# Mutating a minibinder against a transposase

The target is a transposase, possibly a single domain of it: MRQNQAETRRQQNVAKRSMTKEAKQLAGLIAGLRESLEEIHKERAGTKLSGAEMGLLDERRNNLLLTIAALNDRLSAVQGLINLGRPHIIRVH

The starting minibinder is: EEEIDEKGYQFAYKKYFIFMKKEDREFFKLVKKNLRQNLKIDKKIRIKRGKKKKSSKKNKSVLKKSMKIKPNALKIVDKIEKERDKHLKILLS

The two are predicted to dock like this:
């Protein structure tokens, strides 16, 4: 019985660390991809480009936007689980 | 304010991992695919620009650095996936 309670606590601690670590890694990854996106926007705006080069940059931009959206969705889900586990009363109505 | 006890946290944690187990393969597959595709597109752009600007070592070095999604983005995604697999093994064993 006490062994089961200690195991539950260990699993909770591991879970909290795992989710916190994943959220940090996702945030850093998103930040890095946004840097790449910023550079694409600068390149598009400031350089004379052929239609083919413009098309490749647009394809890259769209791919990064989709990737960032997926990572943001996962980050939001992970952060929601971290917040759900906090001992706070958020709403009473 | 709503009080969240230990059982609520444990349930949300298990729900996160059980649900995400089914989605994890598709999520990591999609993110890795998109990151690899972005690198391919970046290579196409660099080859076209290398032909145009021909044999400036300075320009090639700067362009490589500024345009490339860094290899550690894929490493970070792989690390997240491996940590999830490790944690799932512990939780489900």

All structures and effects on binding described here come from computation, not from experiment.

1. Changing the binder's E to R at position 2, K to R at position 68 and L to I at position 91 leaves predicted binding about the same. R68 hydrogen-bonds through a backbone contact with target S36, I91 loses a marginal contact with target Q11, and position 2 stays unengaged. The starting design remains the incumbent.

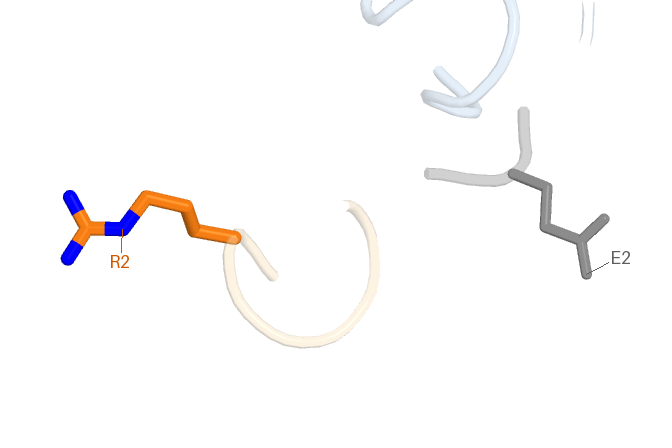
E to R at position 2, with the old side chain (gray) overlaid on the new (orange); target residues, blue elsewhere, are too distant to draw. Dashes in these pictures mark polar contacts in a single prediction; the description keeps to bonds found in a majority of the models.

2. A variant with E to T at position 2, K to D at position 52 and I to Y at position 80 is disfavored by the calculation. On helix 3, Y80 keeps the isoleucine's contacts with target E22, Q25 and L26 and adds hydrogen bonds to target E22 and R74. However, binder N34 and N38 lose hydrogen bonds to target N63 and R60, which may outweigh that gain.

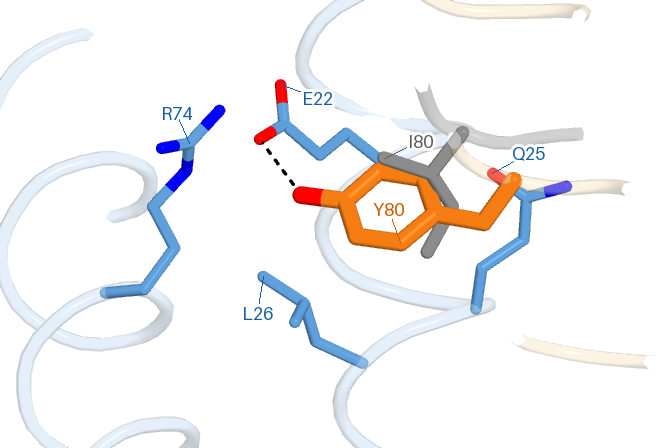
I to Y at position 80, with target E22, Q25, L26 and R74.

3. Pairing A to V at position 12 with I to G at position 41 is expected to reduce affinity. V12 reaches target L81 as well as L84, but G41 gives up the isoleucine's packing against target L56, E59 and R60. Glycine is the likelier culprit, since it removes a side chain and tends to loosen a helix.

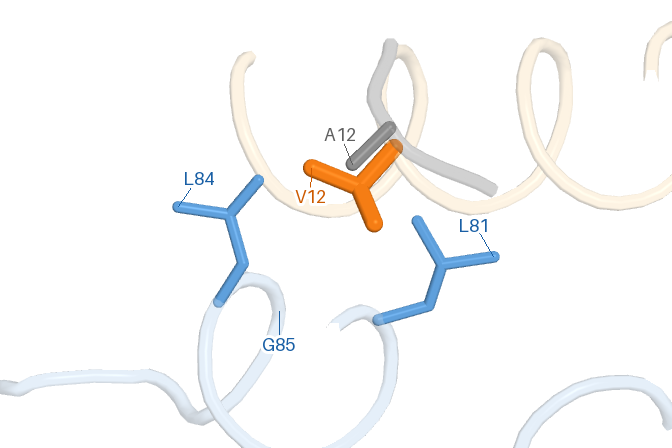
A to V at position 12, with target L81, L84 and G85.

4. Together, F to W at position 27, D to E at position 42 and I to Q at position 69 are favored by the calculation and become part of the incumbent. On helix 1, W27 keeps the contacts with target A70, L71 and R74, extends to target L26 and hydrogen-bonds to the backbone of target A70. E42 preserves the salt bridge to target R60, and Q69 has no lasting contact. The larger ring and its NH plausibly explain the gain, though tryptophan is not tested alone.

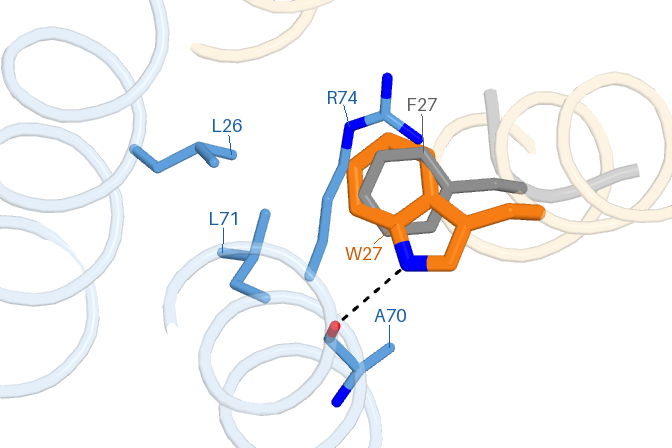
F to W at position 27, with target L26, A70, L71 and R74.

5. With E to D at position 1, E to L at position 3 and A to P at position 73, the score is essentially unchanged. The binder's N-terminus loses its salt bridge to target R91, while P73 only grazes target L29 and L33. That terminal ion pair appears dispensable, and the incumbent stays.

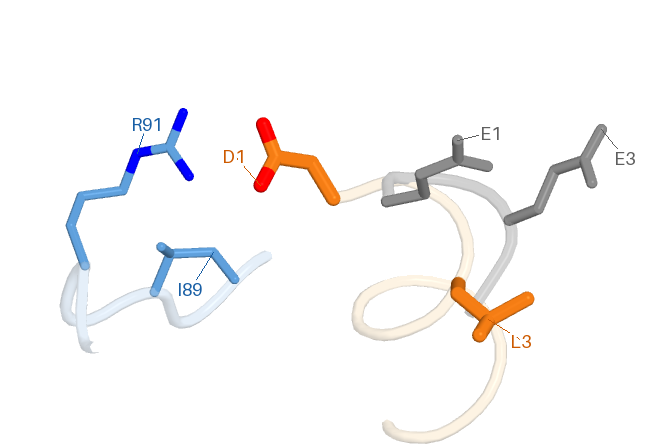
E to D at position 1 and E to L at position 3, overlaid, with target I89 and R91.

6. Mutating D to N at position 24 and W to Y at position 27 makes the design far less likely to bind, by the model. Neutral N24 loses the salt bridge to target R74. Y27 still lies against target A70, L71 and R74, but neither reaches target L26 nor makes the backbone hydrogen bond. The pose shifts, perhaps because two neighboring anchors weaken at once.

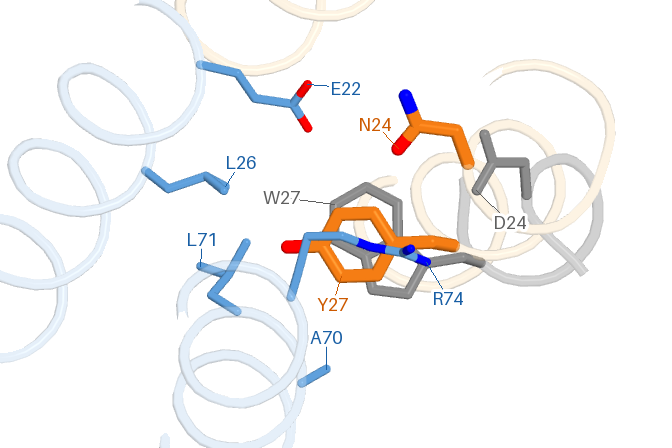
W to Y at position 27 and D to N at position 24, with target E22, L26, A70, L71 and R74.

7. The combination of E to D at position 42 and V to E at position 77 is far inferior by the score. D42 still pairs with target R60, whereas E77 loses the valine's light contact with target L29. The binder moves, rearranging the contacts of its Y9 and Y13. A charge introduced near a leucine may be responsible, although the shorter acid could contribute.

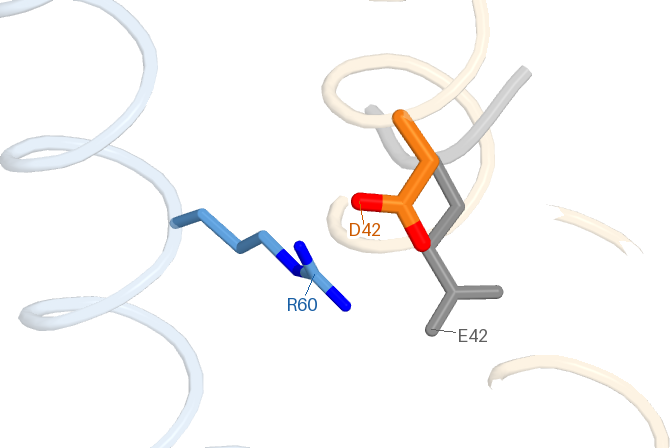
E to D at position 42, with target R60.

8. Replacing E with D at position 2, alongside Q to E at position 37, has little effect on the calculation. Binder Q37 hydrogen-bonds to target E59; E37 instead puts a like charge beside it. The apparent repulsion is tolerated, D2 makes no stable contact, and neither mutation is kept.

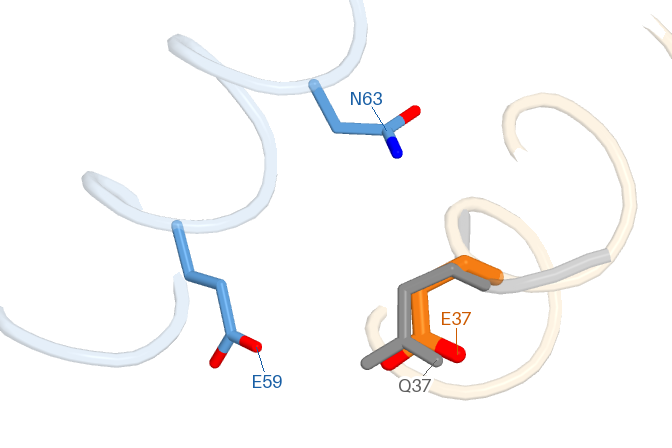
Q to E at position 37, with target E59 and N63.

9. A variant carrying N to Q at position 38 and H to D at position 87 is level with the incumbent by the score. The longer Q38 hydrogen-bonds to target N63 as well as R60, while D87 trades packing on target V14 for a hydrogen bond to target S18. These changes may be small or may cancel, and the incumbent stands.

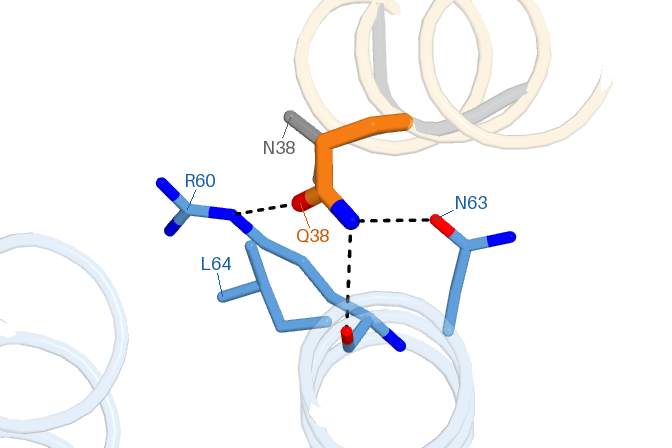
N to Q at position 38, with target R60, N63 and L64.

10. Introducing Y to F at position 16, K to A at position 52 and V to A at position 77 is expected to reduce affinity. F16 still rests on target L81, but the alanines forfeit a salt bridge to target E53 and a slight contact with target L29. Variant 2 also removes K52 and falls behind, which hints that this lysine is useful.

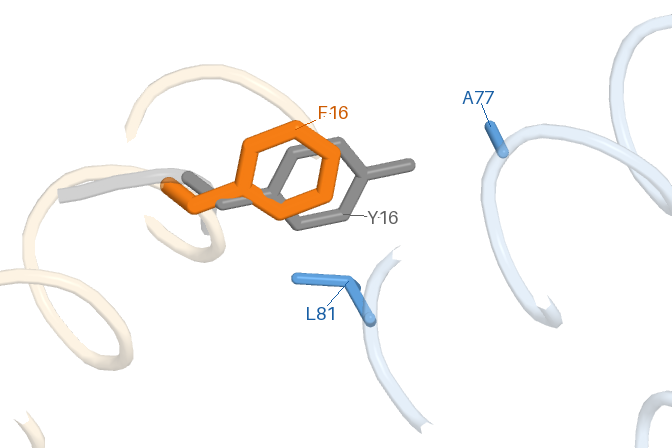
Y to F at position 16, with target A77 and L81.

11. With Q to L at position 10 and L to V at position 91, the design is superior by the score and becomes the incumbent. L10 exchanges a hydrogen bond to target Q11 for packing along target Q11 and Q12. V91 meets target V14 and A15, where the leucine had no persistent contact. Both ends of the binder thus gain packing on one stretch of target helix, a plausible source of the improvement.

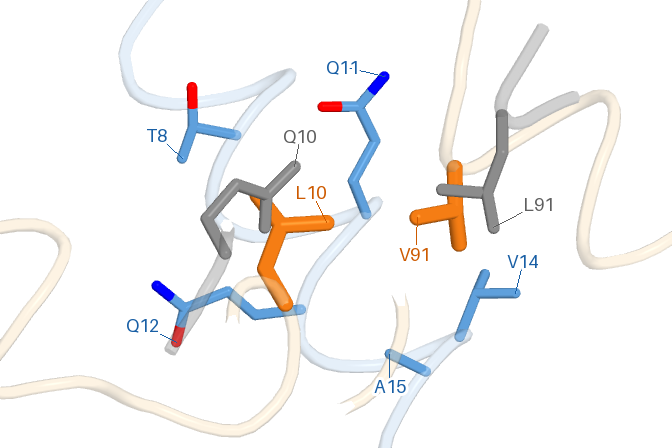
Q to L at position 10 and L to V at position 91, with target T8, Q11, Q12, V14 and A15.

12. Mutating D to Q at position 5 and Q to A at position 37 is expected to enhance affinity, and both are carried forward. Previously unengaged, position 5 now forms a hydrogen bond between its backbone and that of target H88. Binder E6 settles against target P87, and binder K70 pairs with target E39. Position 37 is peripheral before and after. Better seating of the loops may help, but the two mutations cannot be separated.

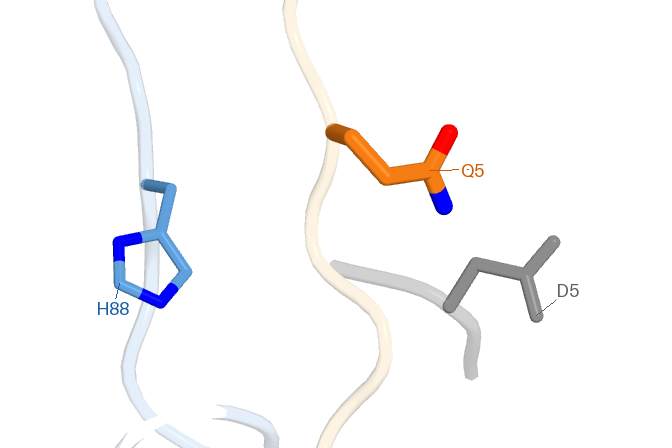
D to Q at position 5, overlaid, with target H88.

13. Combining E to N at position 3, N to Q at position 38 and E to D at position 42 makes binding less likely, by the model. N3 stays unengaged. Position 38 switches its hydrogen bonding from target R60 to target N63 and T67, and D42 keeps its salt bridge to R60 but stops packing there. Since Q38 is tolerated in variant 9, loosening both holds on this arginine may be the problem.

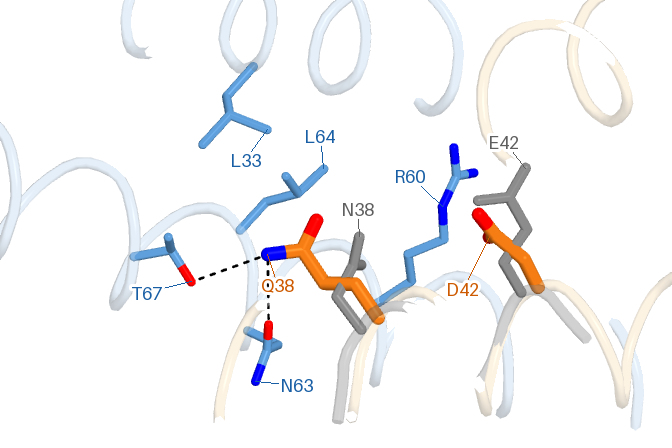
N to Q at position 38 and E to D at position 42, with target L33, R60, N63, L64 and T67.

14. The pair M to A at position 20 and V to I at position 31 is disfavored by the calculation. Position 20 has no stable contact either way, and I31 packs more fully against target L71, so the local contacts do not explain the result. Farther off, binder Q5, E6 and F11 lose their contacts with target H88, P87 and L84.

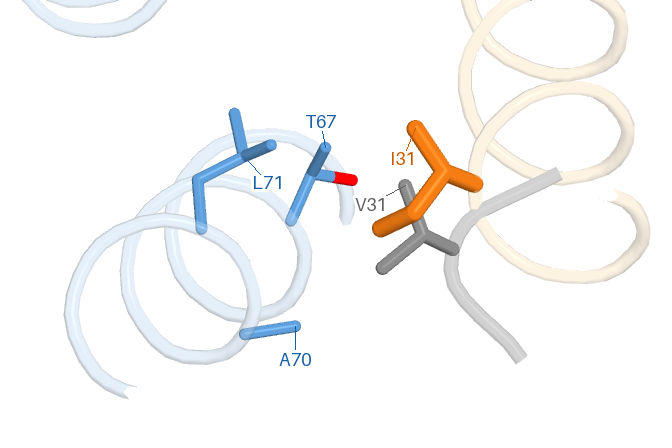
V to I at position 31, with target T67, A70 and L71.

15. A variant with E to T at position 2, K to R at position 70 and I to L at position 90 is inferior by the score. R70 keeps the salt bridge to target E39 and adds a hydrogen bond to target S36, but approaches target R60, where repulsion may offset the gain. L90 still touches target V14, with its backbone hydrogen bond moving from target Q11 to R10. T2 is unengaged.

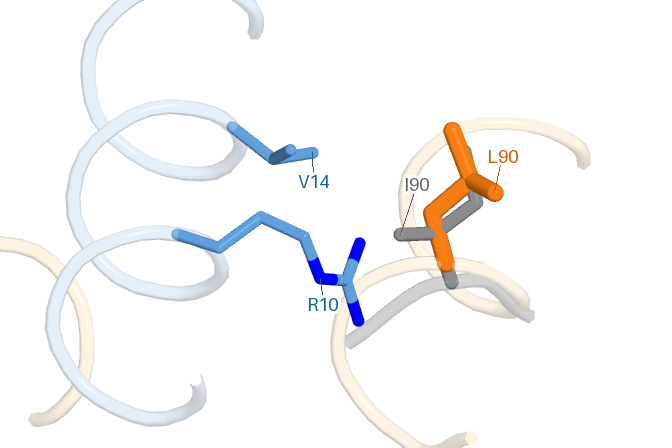
I to L at position 90, with target R10 and V14.

16. Changing Y to V at position 16 and E to F at position 42 is expected to reduce affinity sharply. V16 still touches target L81, and F42 lies against target R60 but cannot form the salt bridge. Losing that charge pair is a likely cause, though the smaller valine, a poor helix former, may share the blame.

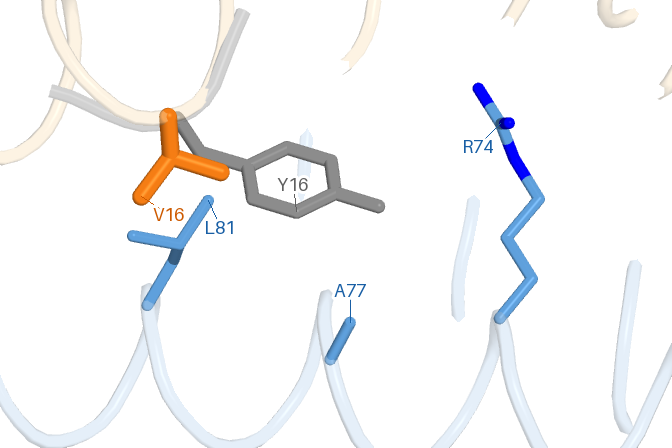
Y to V at position 16, with target R74, A77 and L81.

17. Together, F to L at position 28, N to D at position 38 and I to N at position 90 are strongly disfavored by the calculation. D38 gains a salt bridge to target R60. Meanwhile L28 no longer covers target R74, and polar N90 lets go of target V14 and Q11. The added ion pair apparently cannot make up for packing lost at two separate sites.

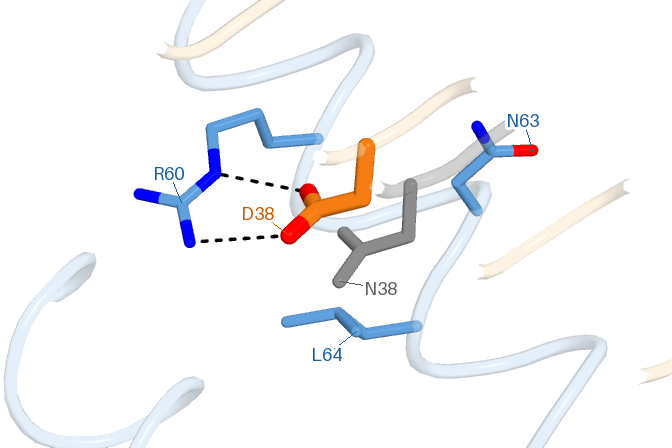
N to D at position 38, with target R60, N63 and L64.

18. With Y to F at position 9 and K to L at position 48, binding is about as likely as before, by the model, so neither is kept. F9 stays against target A15, K16 and G85, exchanging target M19, I82 and R86 for L81 and L84. Position 48 moves from target L56 to A52 and E53. The binder's loop contacts with target P87 and H88 also disappear, suggesting that they are not essential.

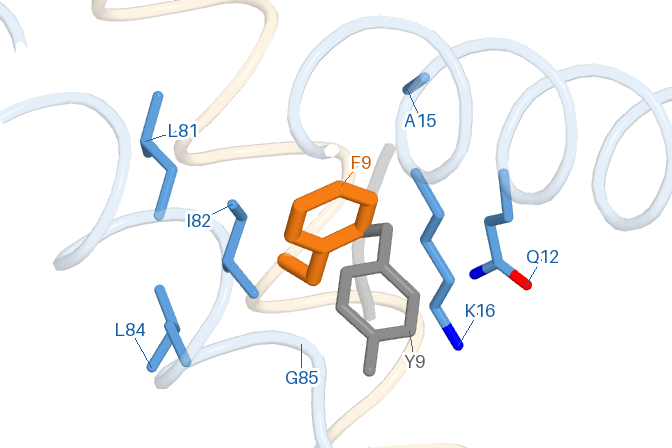
Y to F at position 9, with target Q12, A15, K16, L81, I82, L84 and G85.

The best design is variant 12, which includes the mutations of variants 4 and 11. It is far superior to the start by the score, and its interface is predicted with confidence.

Its sequence is: EEEIQEKGYLFAYKKYFIFMKKEDREWFKLVKKNLRANLKIEKKIRIKRGKKKKSSKKNKSVLKKSMKQKPNALKIVDKIEKERDKHLKIVLS

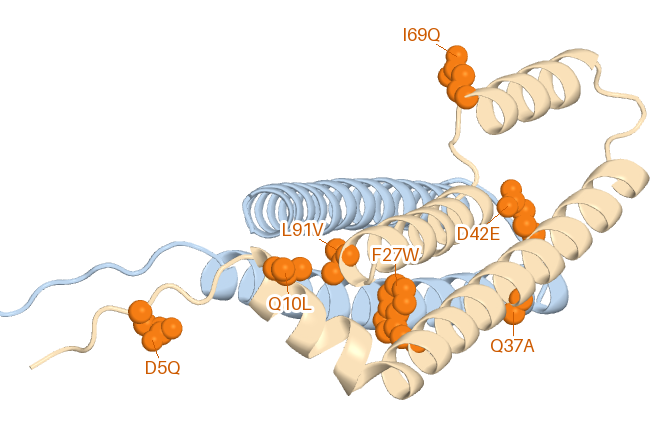
The final complex, with the target pale blue, the binder pale orange and side chains that differ from the start as orange spheres.

The predictions favor a binder whose long first helix carries most of the interface. At its center they prefer W27 against target L26, A70 and L71, with acidic D24 and aromatic F28 engaging target R74. Farther along, they favor N38 and E42 around target R60, isoleucines at 41 and 45 over target L56, and basic residues at 49 and 52 near target E53.

Toward the binder's ends, the favored side chains are mostly nonpolar: rings at 9, 13 and 16 against the target surface around A15, M19 and L81, with L10, I90 and V91 along target Q11 to V14. Because every variant combines mutations, these individual preferences remain inferences. The predictions argue against removing the acids at 24 and 42, placing glycine at 41, adding a charge at 77 or making 90 polar, and against accepting an extra hydrogen bond or salt bridge at the expense of existing packing.